# Editing a minibinder against an H-type lectin domain

The target is an H-type lectin domain protein from Rhodobacterales.

Target sequence: MQRAMSESLSYISIDQGREQLFSHFDTDGEMWTGSGPRQVSTRITFNNAFAGPPAVNVSISMWDVGRSANLRAEILAQNISSDGFDMVFRTWGDSQIARIGADWIAIGAAVDPTLWQVDGA

Starting binder: NSNRINENGGRIMDLEEMKESARHIAESQKSFAEEEGFSPERVARQKRFAKENVRQRAEYHSFEGDLEELYKIIDEILQ

Here is the predicted structure of the unmutated complex.
Amino acid sequence: MQRAMSESLSYISIDQGREQLFSHFDTDGEMWTGSGPRQVSTRITFNNAFAGPPAVNVSISMWDVGRSANLRAEILAQNISSDGFDMVFRTWGDSQIARIGADWIAIGAAVDPTLWQVDGA
Amino acid sequence: NSNRINENGGRIMDLEEMKESARHIAESQKSFAEEEGFSPERVARQKRFAKENVRQRAEYHSFEGDLEELYKIIDEILQ
């Protein structure tokens, strides 16, 4: 079925967005004040669902961190489905994370070619 | 409300989407707290943090509905 993907290149859907995963600076949240393994997960819903699970890239685009500990940060896209994915941020050790923002992009097969609007293309 | 993108770059969310988001946040934090063996005091703080996270997401996604409906979901799942 890999050949079907190349035959439908004109039916590619692209979706993207930005997220503020958390802000723990003013709330003494555990990312800022805690230690050891810590995690925040949020579900991202695509603006337009794909025909199947798309390729997803997630990137930290803003990090506000404490100066007294090593920065330890990992961001992941998990549970990728046709309609969304889990954006998961993790830290560990004595890292002090005040705020994290991230960008994401998803690229995959369109659900219905007639719904793919190409104005100005 | 379906495909609108706000000035933050986030999708504008309605009540059902925000409820789903709140459920995910609470379930994720509950599972993590159980796996890490959080103290009872830390578990109590997790509920407050989950509500704050939901409030922040509601603001980011231009949700204009009743936050208390979201907080009820947090209360039901965390504890």
């Amino acid at each position: 079925m890999q050949r079907a993907m190349s035959e439908s290149l004109s039916y590619i859907s692209i979706d993207q967005g930005r997220e503020q995963l958390f802000s723990h600076f003013d709330t003494d949240g555990e990312m800022w004040t805690g230690s050891g393994p810590r995690q925040v997960s949020t579900r991202i819903t695509f603006n337009n669902a794909f025909a199947g699970p798309p390729a997803v890239n997630v990137s930290i685009s803003m990090w506000d961190v404490g100066r007294s500990a090593n920065l330890r940060a990992e961001i992941l896209a998990q549970n990728i489905s046709s309609d969304g994915f889990d954006m998961v941020f993790r830290t560990w050790g004595d890292s002090q994370i005040a705020r994290i923002g991230a960008d994401w992009i998803a690229i995959g097969a369109a659900v219905d070619p007639t719904l793919w609007q190409v104005d100005g293309a | 409300n379906s495909n609108r993108i706000n000035e933050n770059g986030g999708r504008i969310m309605d009540l059902e989407e925000m409820k789903e988001s709140a459920r995910h946040i609470a379930e994720s934090q509950k599972s993590f707290a159980e796996e890490e063996g959080f103290s009872p005091e830390r578990v109590a703080r997790q509920k407050r943090f989950a509500k704050e996270n939901v409030r922040q997401r509601a603001e980011y996604h231009s949700f204009e509905g009743d936050l208390e409906e979201l907080y009820k979901i947090i209360d039901e799942i965390l504890q």

Nothing here has been made or measured: all structures and binding effects are predictions.

## The target's strand around Ser41

What does His24→Glu do to the starting binder, our baseline?

Result: It is predicted to weaken binding greatly. In helix 1, the binder's His24 hydrogen-bonds to target Ser41 and rests against Thr42, Arg43 and Asp86. Glutamate yields no reliable pose, perhaps because it removes the ring and brings negative charge near Asp86.

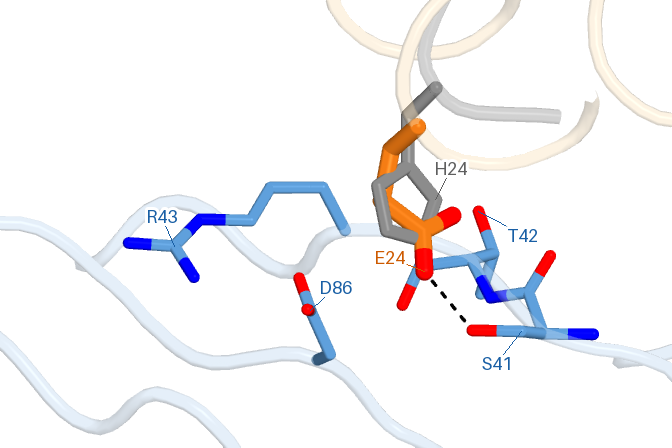
His24→Glu beside target Ser41, Thr42, Arg43 and Asp86, with the old side chain gray, the new one orange and target residues blue. Throughout, dashed lines are the polar contacts of just the one model drawn; some don't hold up in repeat predictions, and the text doesn't count them.

## Around the target's Glu30 and Pro37

What about Arg42→Lys, in helix 2?

Result: Predicted binding is essentially unchanged. The salt bridge to target Glu30 disappears, and lysine only grazes Ser35 and Pro37. The binder's Arg57 gains a hydrogen bond to the target's Gln20 backbone, which may compensate. The baseline keeps arginine.

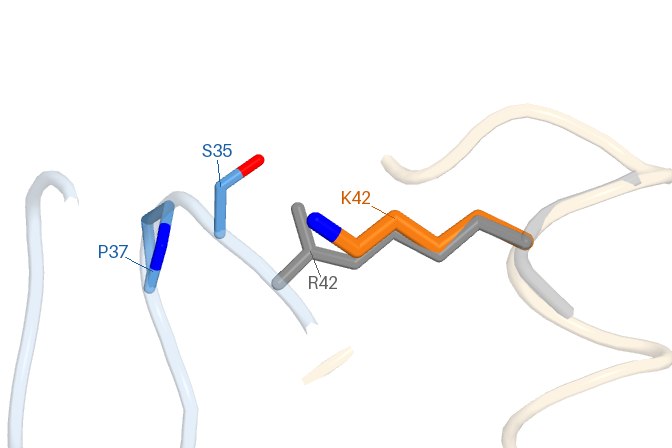
Arg42→Lys near target Ser35 and Pro37, with the old binder overlaid on the new pose.

How does Gly10→Glu + Gln46→Arg + Arg48→Ile + Glu52→Phe fare?

Result: This candidate is a far poorer predicted binder and cannot be placed reliably. It replaces a flexible loop glycine, the glutamine bonded to target Glu30 and two residues near target Thr27. No single edit can be blamed.

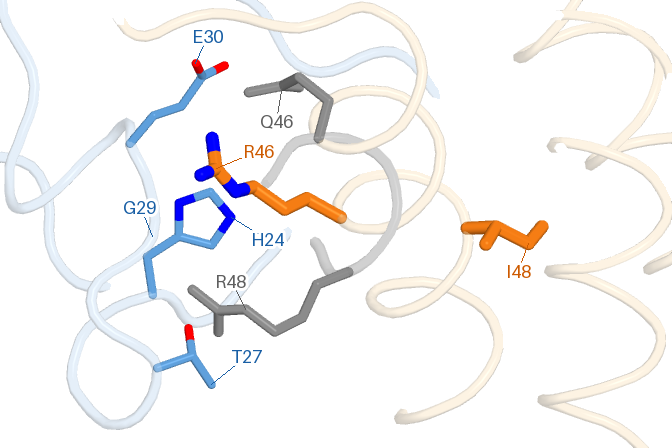
Gln46→Arg and Arg48→Ile near target Thr27 and Glu30, with the candidate overlaid on the baseline pose.

Does Glu36→Asp, in helix 1, matter?

Result: It is predicted to diminish binding. Glutamate lies against target Pro37, whereas aspartate makes no lasting contact. The charge is the same, so the shorter reach is a plausible cause.

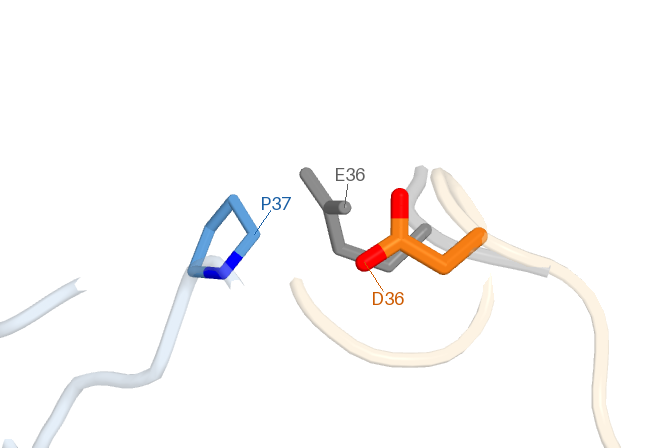
Glu36→Asp beside target Pro37.

What follows from Asn3→Asp + Ser21→Glu + Ile25→Tyr + Gln46→Ala?

Result: The edits are predicted to destabilize the complex severely, leaving no dependable pose. Alanine cannot keep the hydrogen bond to target Glu30, and the larger residues at 21 and 25 might crowd target Thr42 and Ser41, which their predecessors only brush.

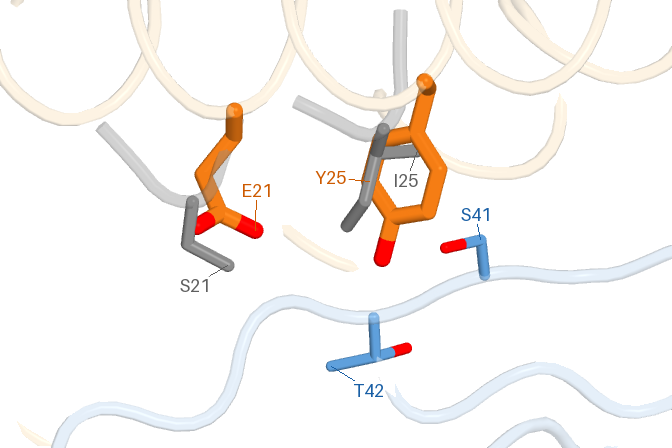
Ile25→Tyr and Ser21→Glu near target Ser41 and Thr42.

And from Asn8→Asp + Gln46→Arg + Phe49→Trp + Asn53→Asp?

Result: Predicted binding holds level, so the baseline stays. Arg46 turns a hydrogen bond with target Glu30 into a salt bridge. Trp49 extends the packing on target Gly29 and Glu30 to Asp28, and Asp53 bonds to target His24 instead of the Leu21 backbone. Asp8 still just skims target Arg18. Added contacts need not bring a net gain.

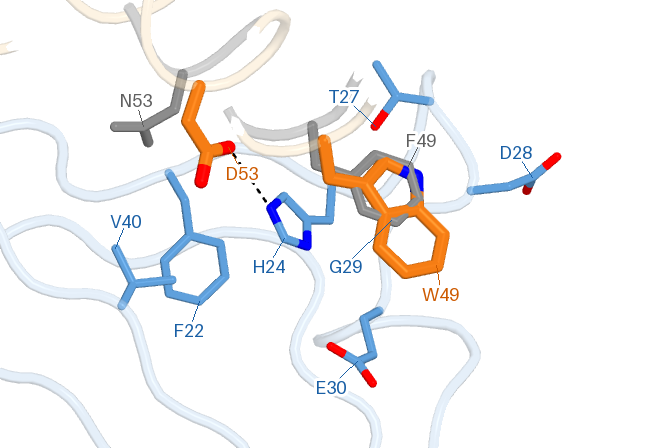
Phe49→Trp and Asn53→Asp near target His24, Asp28, Gly29 and Glu30.

What happens with Gly9→Ala + Arg11→Met + Phe38→His + Arg42→Pro?

Result: Predicted binding weakens sharply, and no trustworthy pose emerges. The three loop residues had little or no target contact. Since lysine was tolerated at 42 without the bridge to target Glu30, proline's tendency to disrupt helices is a likelier suspect than the lost bridge, though untested alone.

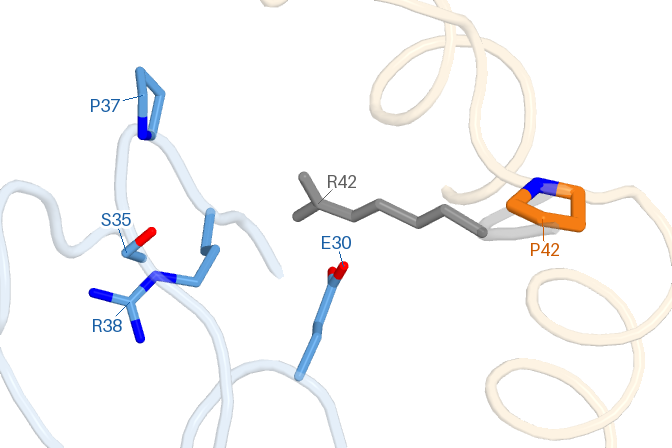
Arg42→Pro near target Glu30 and Pro37, with the candidate overlaid on the baseline pose.

Does Phe49→Met change anything by itself?

Result: It makes little difference to predicted binding and is not kept. The ring lay on target Gly29 and Glu30, while flexible methionine settles against target His24. This helix 2 position apparently does not require an aromatic residue.

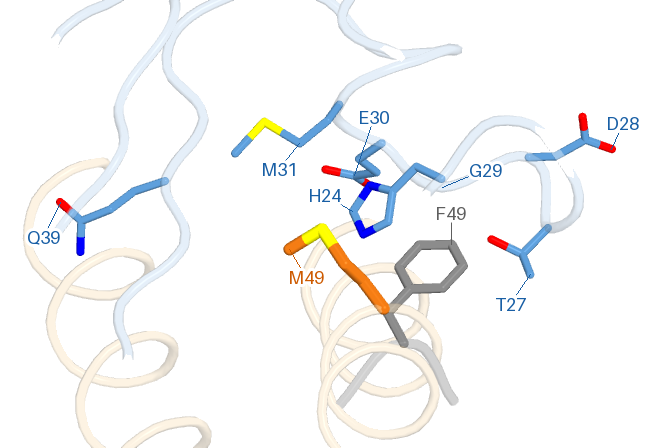
Phe49→Met near target His24, Gly29 and Glu30.

## The target's strands, from Arg18 to Arg43

How does Asn3→Arg + Asn8→Ser + Phe32→Met + Phe49→Leu compare?

Result: It is a much poorer predicted binder, with no credible pose. The binder's Phe32 spreads its ring across target Pro37, Arg38 and Gln39, a surface methionine may cover less well. The two peripheral asparagines and position 49 change too, so this remains an inference.

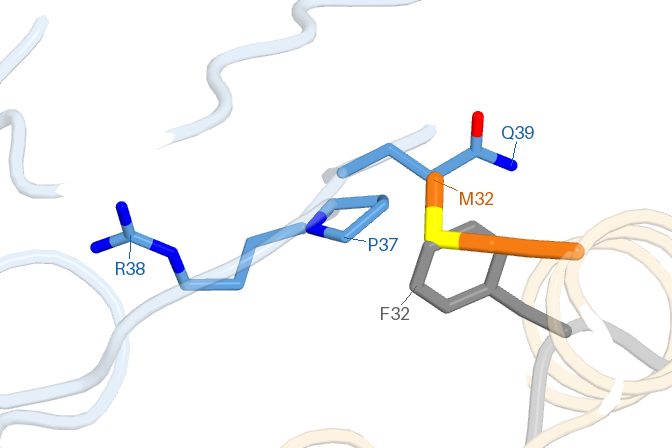
Phe32→Met beside target Pro37, Arg38 and Gln39.

What of Asn3→Gln + His24→Phe + Glu52→Tyr + Tyr60→Phe?

Result: The set is predicted to diminish binding drastically, and its placement is uncertain. Phe24 retains a ring but cannot hydrogen-bond to target Ser41. The binder also gives up Glu52, which lay on target Thr27, and the hydroxyl of Tyr60, a residue bonded to the target's Arg18 backbone. Any of these could contribute.

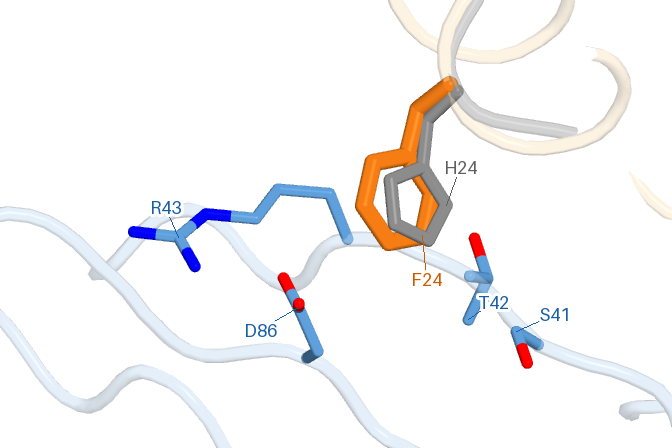
His24→Phe beside target Ser41, Thr42, Arg43 and Asp86.

Where does Asn3→Thr + Ile25→Thr + Phe32→Gln + His61→Leu lead?

Result: The complex is predicted to be far less stable, again without a reliable pose. Glutamine replaces the ring over target Pro37, Arg38 and Gln39, and leucine cannot reproduce histidine's hydrogen bond to target Glu19. Their effects cannot be separated.

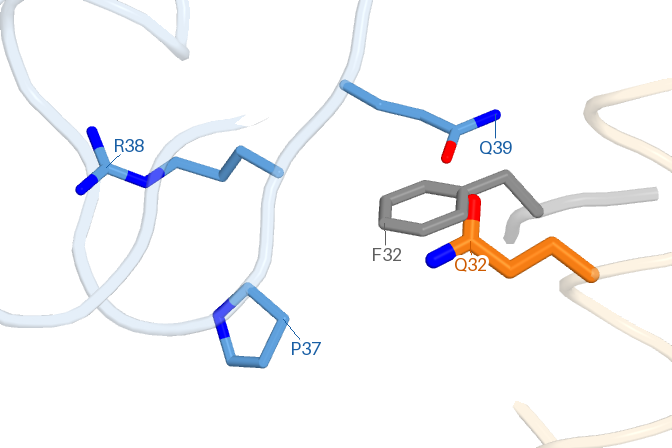
Phe32→Gln beside target Pro37, Arg38 and Gln39.

What does Arg57→Lys do in helix 2?

Result: It is predicted to strengthen binding and becomes the baseline. Arginine formed a salt bridge with target Glu19 and both bonded to and leaned on Thr42. Lysine loses the bridge, keeps the Thr42 hydrogen bond and adds one to the target's Arg43 backbone. Its smaller charged tip may fit this strand better.

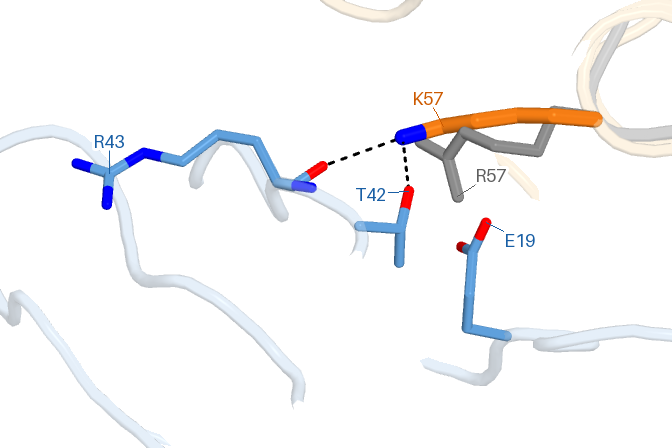
Arg57→Lys among target Glu19, Thr42 and Arg43.

## The target's Pro37 and the loop around Thr27

On this baseline, what does Glu36→Ile bring?

Result: It is predicted to destabilize the complex substantially. Isoleucine still touches target Pro37, so that contact does not explain the loss. Elsewhere, the binder's Ser28 gains hydrogen bonds to target Gln39 and Ser41, while the binder's His24 loses its hold on Ser41, Thr42 and Asp86. That rearrangement may be the cost.

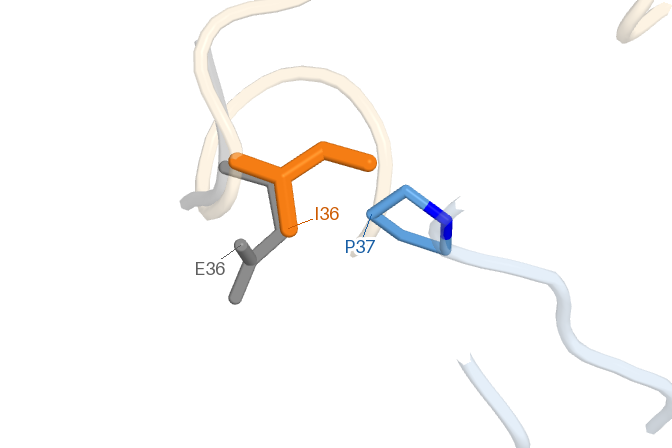
Glu36→Ile beside target Pro37, with the old binder overlaid on the new pose.

How does Phe38→Arg + Phe49→Glu + Glu52→Gln + Lys57→Met perform?

Result: Predicted binding diminishes steeply, and the pose shifts. Gln52 gains a hydrogen bond to target Thr27, and Glu49 one to the Glu30 backbone, but Glu49 also puts two negative charges close together. Met57 rests on target Thr42 without lysine's hydrogen bonds, and Arg38 finds no steady partner. The binder's His24 trades its bond to target Ser41 for one to Asp86.

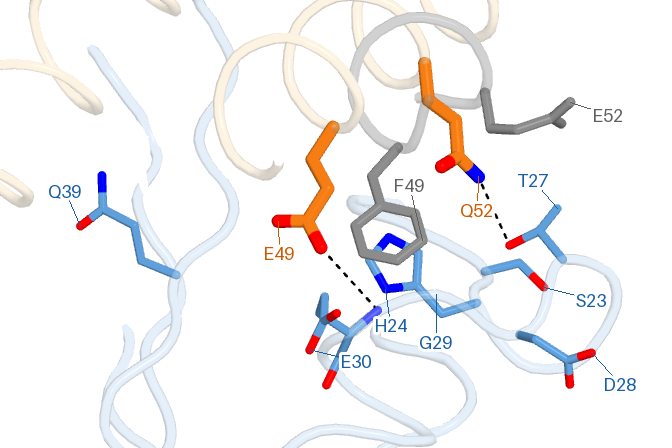
Phe49→Glu and Glu52→Gln near target Thr27, Gly29 and Glu30.

What about Arg11→Gln + Phe38→Trp + Arg42→Phe + Gln56→Glu?

Result: This is a far poorer predicted binder, in a shifted pose. Position 11 leaves target Thr45 and Asn47, Trp38 makes no lasting contact, and Phe42 loses the bonds to target Glu30 and Pro37. Glu56 lies on target Phe22 without glutamine's bond to the Ser23 backbone, perhaps because its side chain cannot donate one. Once more, the binder's His24 loses its bond to target Ser41.

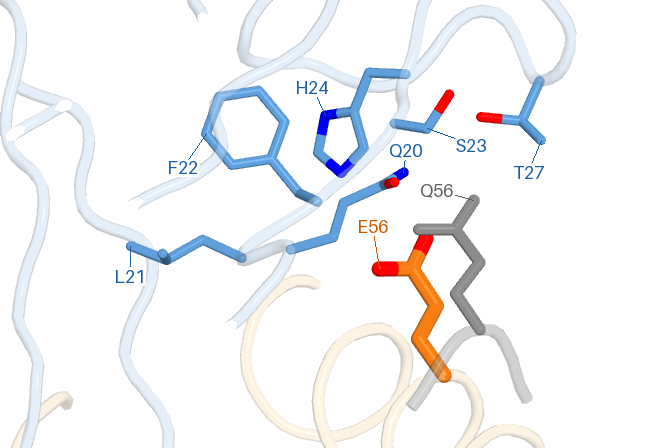
Gln56→Glu near target Phe22 and Ser23.

## Across both binder helices

What is the effect of Gln29→Lys + Phe38→Tyr + Asn53→Asp + His61→Arg?

Result: The combination is predicted to boost binding greatly, and all four edits enter the baseline. Tyr38, with its added hydroxyl, hydrogen-bonds to the backbone of target Pro37, which phenylalanine only grazed. Arg61 converts a hydrogen bond with target Glu19 into a salt bridge, possibly making up for the one lost at 57. Asp53 keeps the bond to target His24 that asparagine made in the previous baseline, and Lys29 brushes target Gln39 and Val40. The binder's Ser28 also bonds to Gln39. No edit can be credited alone.

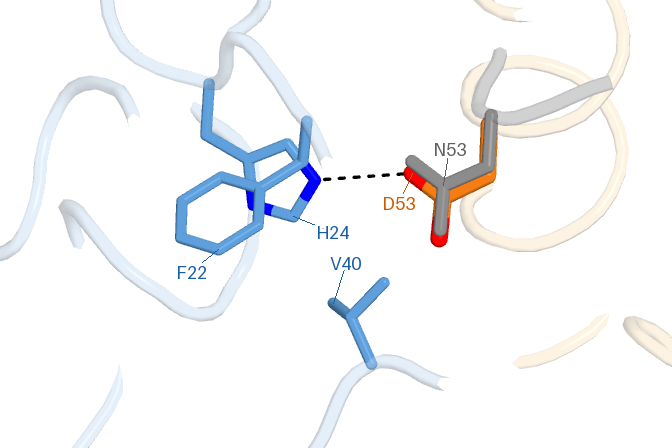
Asn53→Asp near target Phe22, His24 and Val40.

Does Phe32→Tyr alter the picture?

Result: Predicted binding is about the same, so phenylalanine stays. Both rings cover target Pro37, Arg38 and Gln39, and the hydroxyl adds no evident bond.

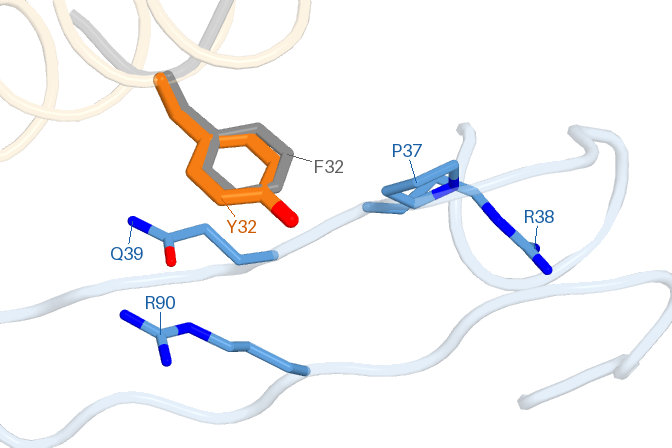
Phe32→Tyr beside target Pro37, Arg38 and Gln39.

## What this target wants

The best design carries Gln29→Lys + Phe38→Tyr + Asn53→Asp + Arg57→Lys + His61→Arg and is a far better predicted binder than the start.

Final binder: NSNRINENGGRIMDLEEMKESARHIAESKKSFAEEEGYSPERVARQKRFAKEDVRQKAEYRSFEGDLEELYKIIDEILQ

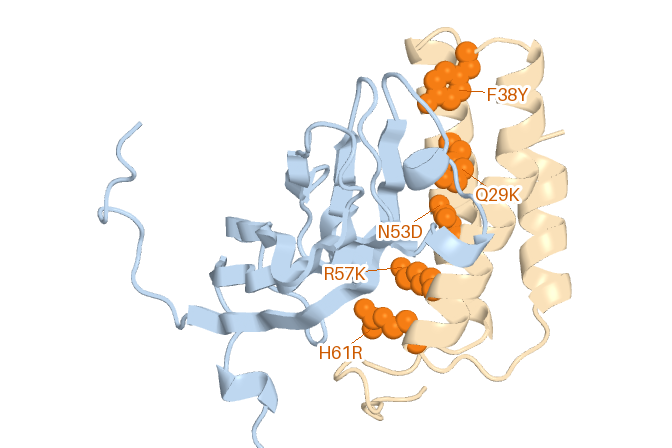
The final complex, with the target pale blue, the binder pale orange and the changed side chains as orange spheres.

On helix 1, the predictions favor His24 bonded to target Ser41, an aromatic ring at 32 over target Pro37 to Gln39, and glutamate at 36 beside Pro37. On helix 2, they favor lysine at 57, bonding to target Thr42 and the Arg43 backbone. Lys29, Tyr38, Asp53 and Arg61 are supported as a group, which includes a hydrogen-bond donor for the target's Pro37 backbone and a positive partner for its Glu19.

The binder's Gln56 and Tyr60 also contact the target, at Ser23 and at Glu19 and Gln20, but were never varied alone. Positions 42 and 49 appear more forgiving, accepting lysine and methionine respectively.

The predictions argue against glutamate at 24 and against aspartate or isoleucine at 36. More tentatively, they discourage proline in helix 2, an acid facing target Glu30, and any edit that pulls the binder's His24 away from target Ser41.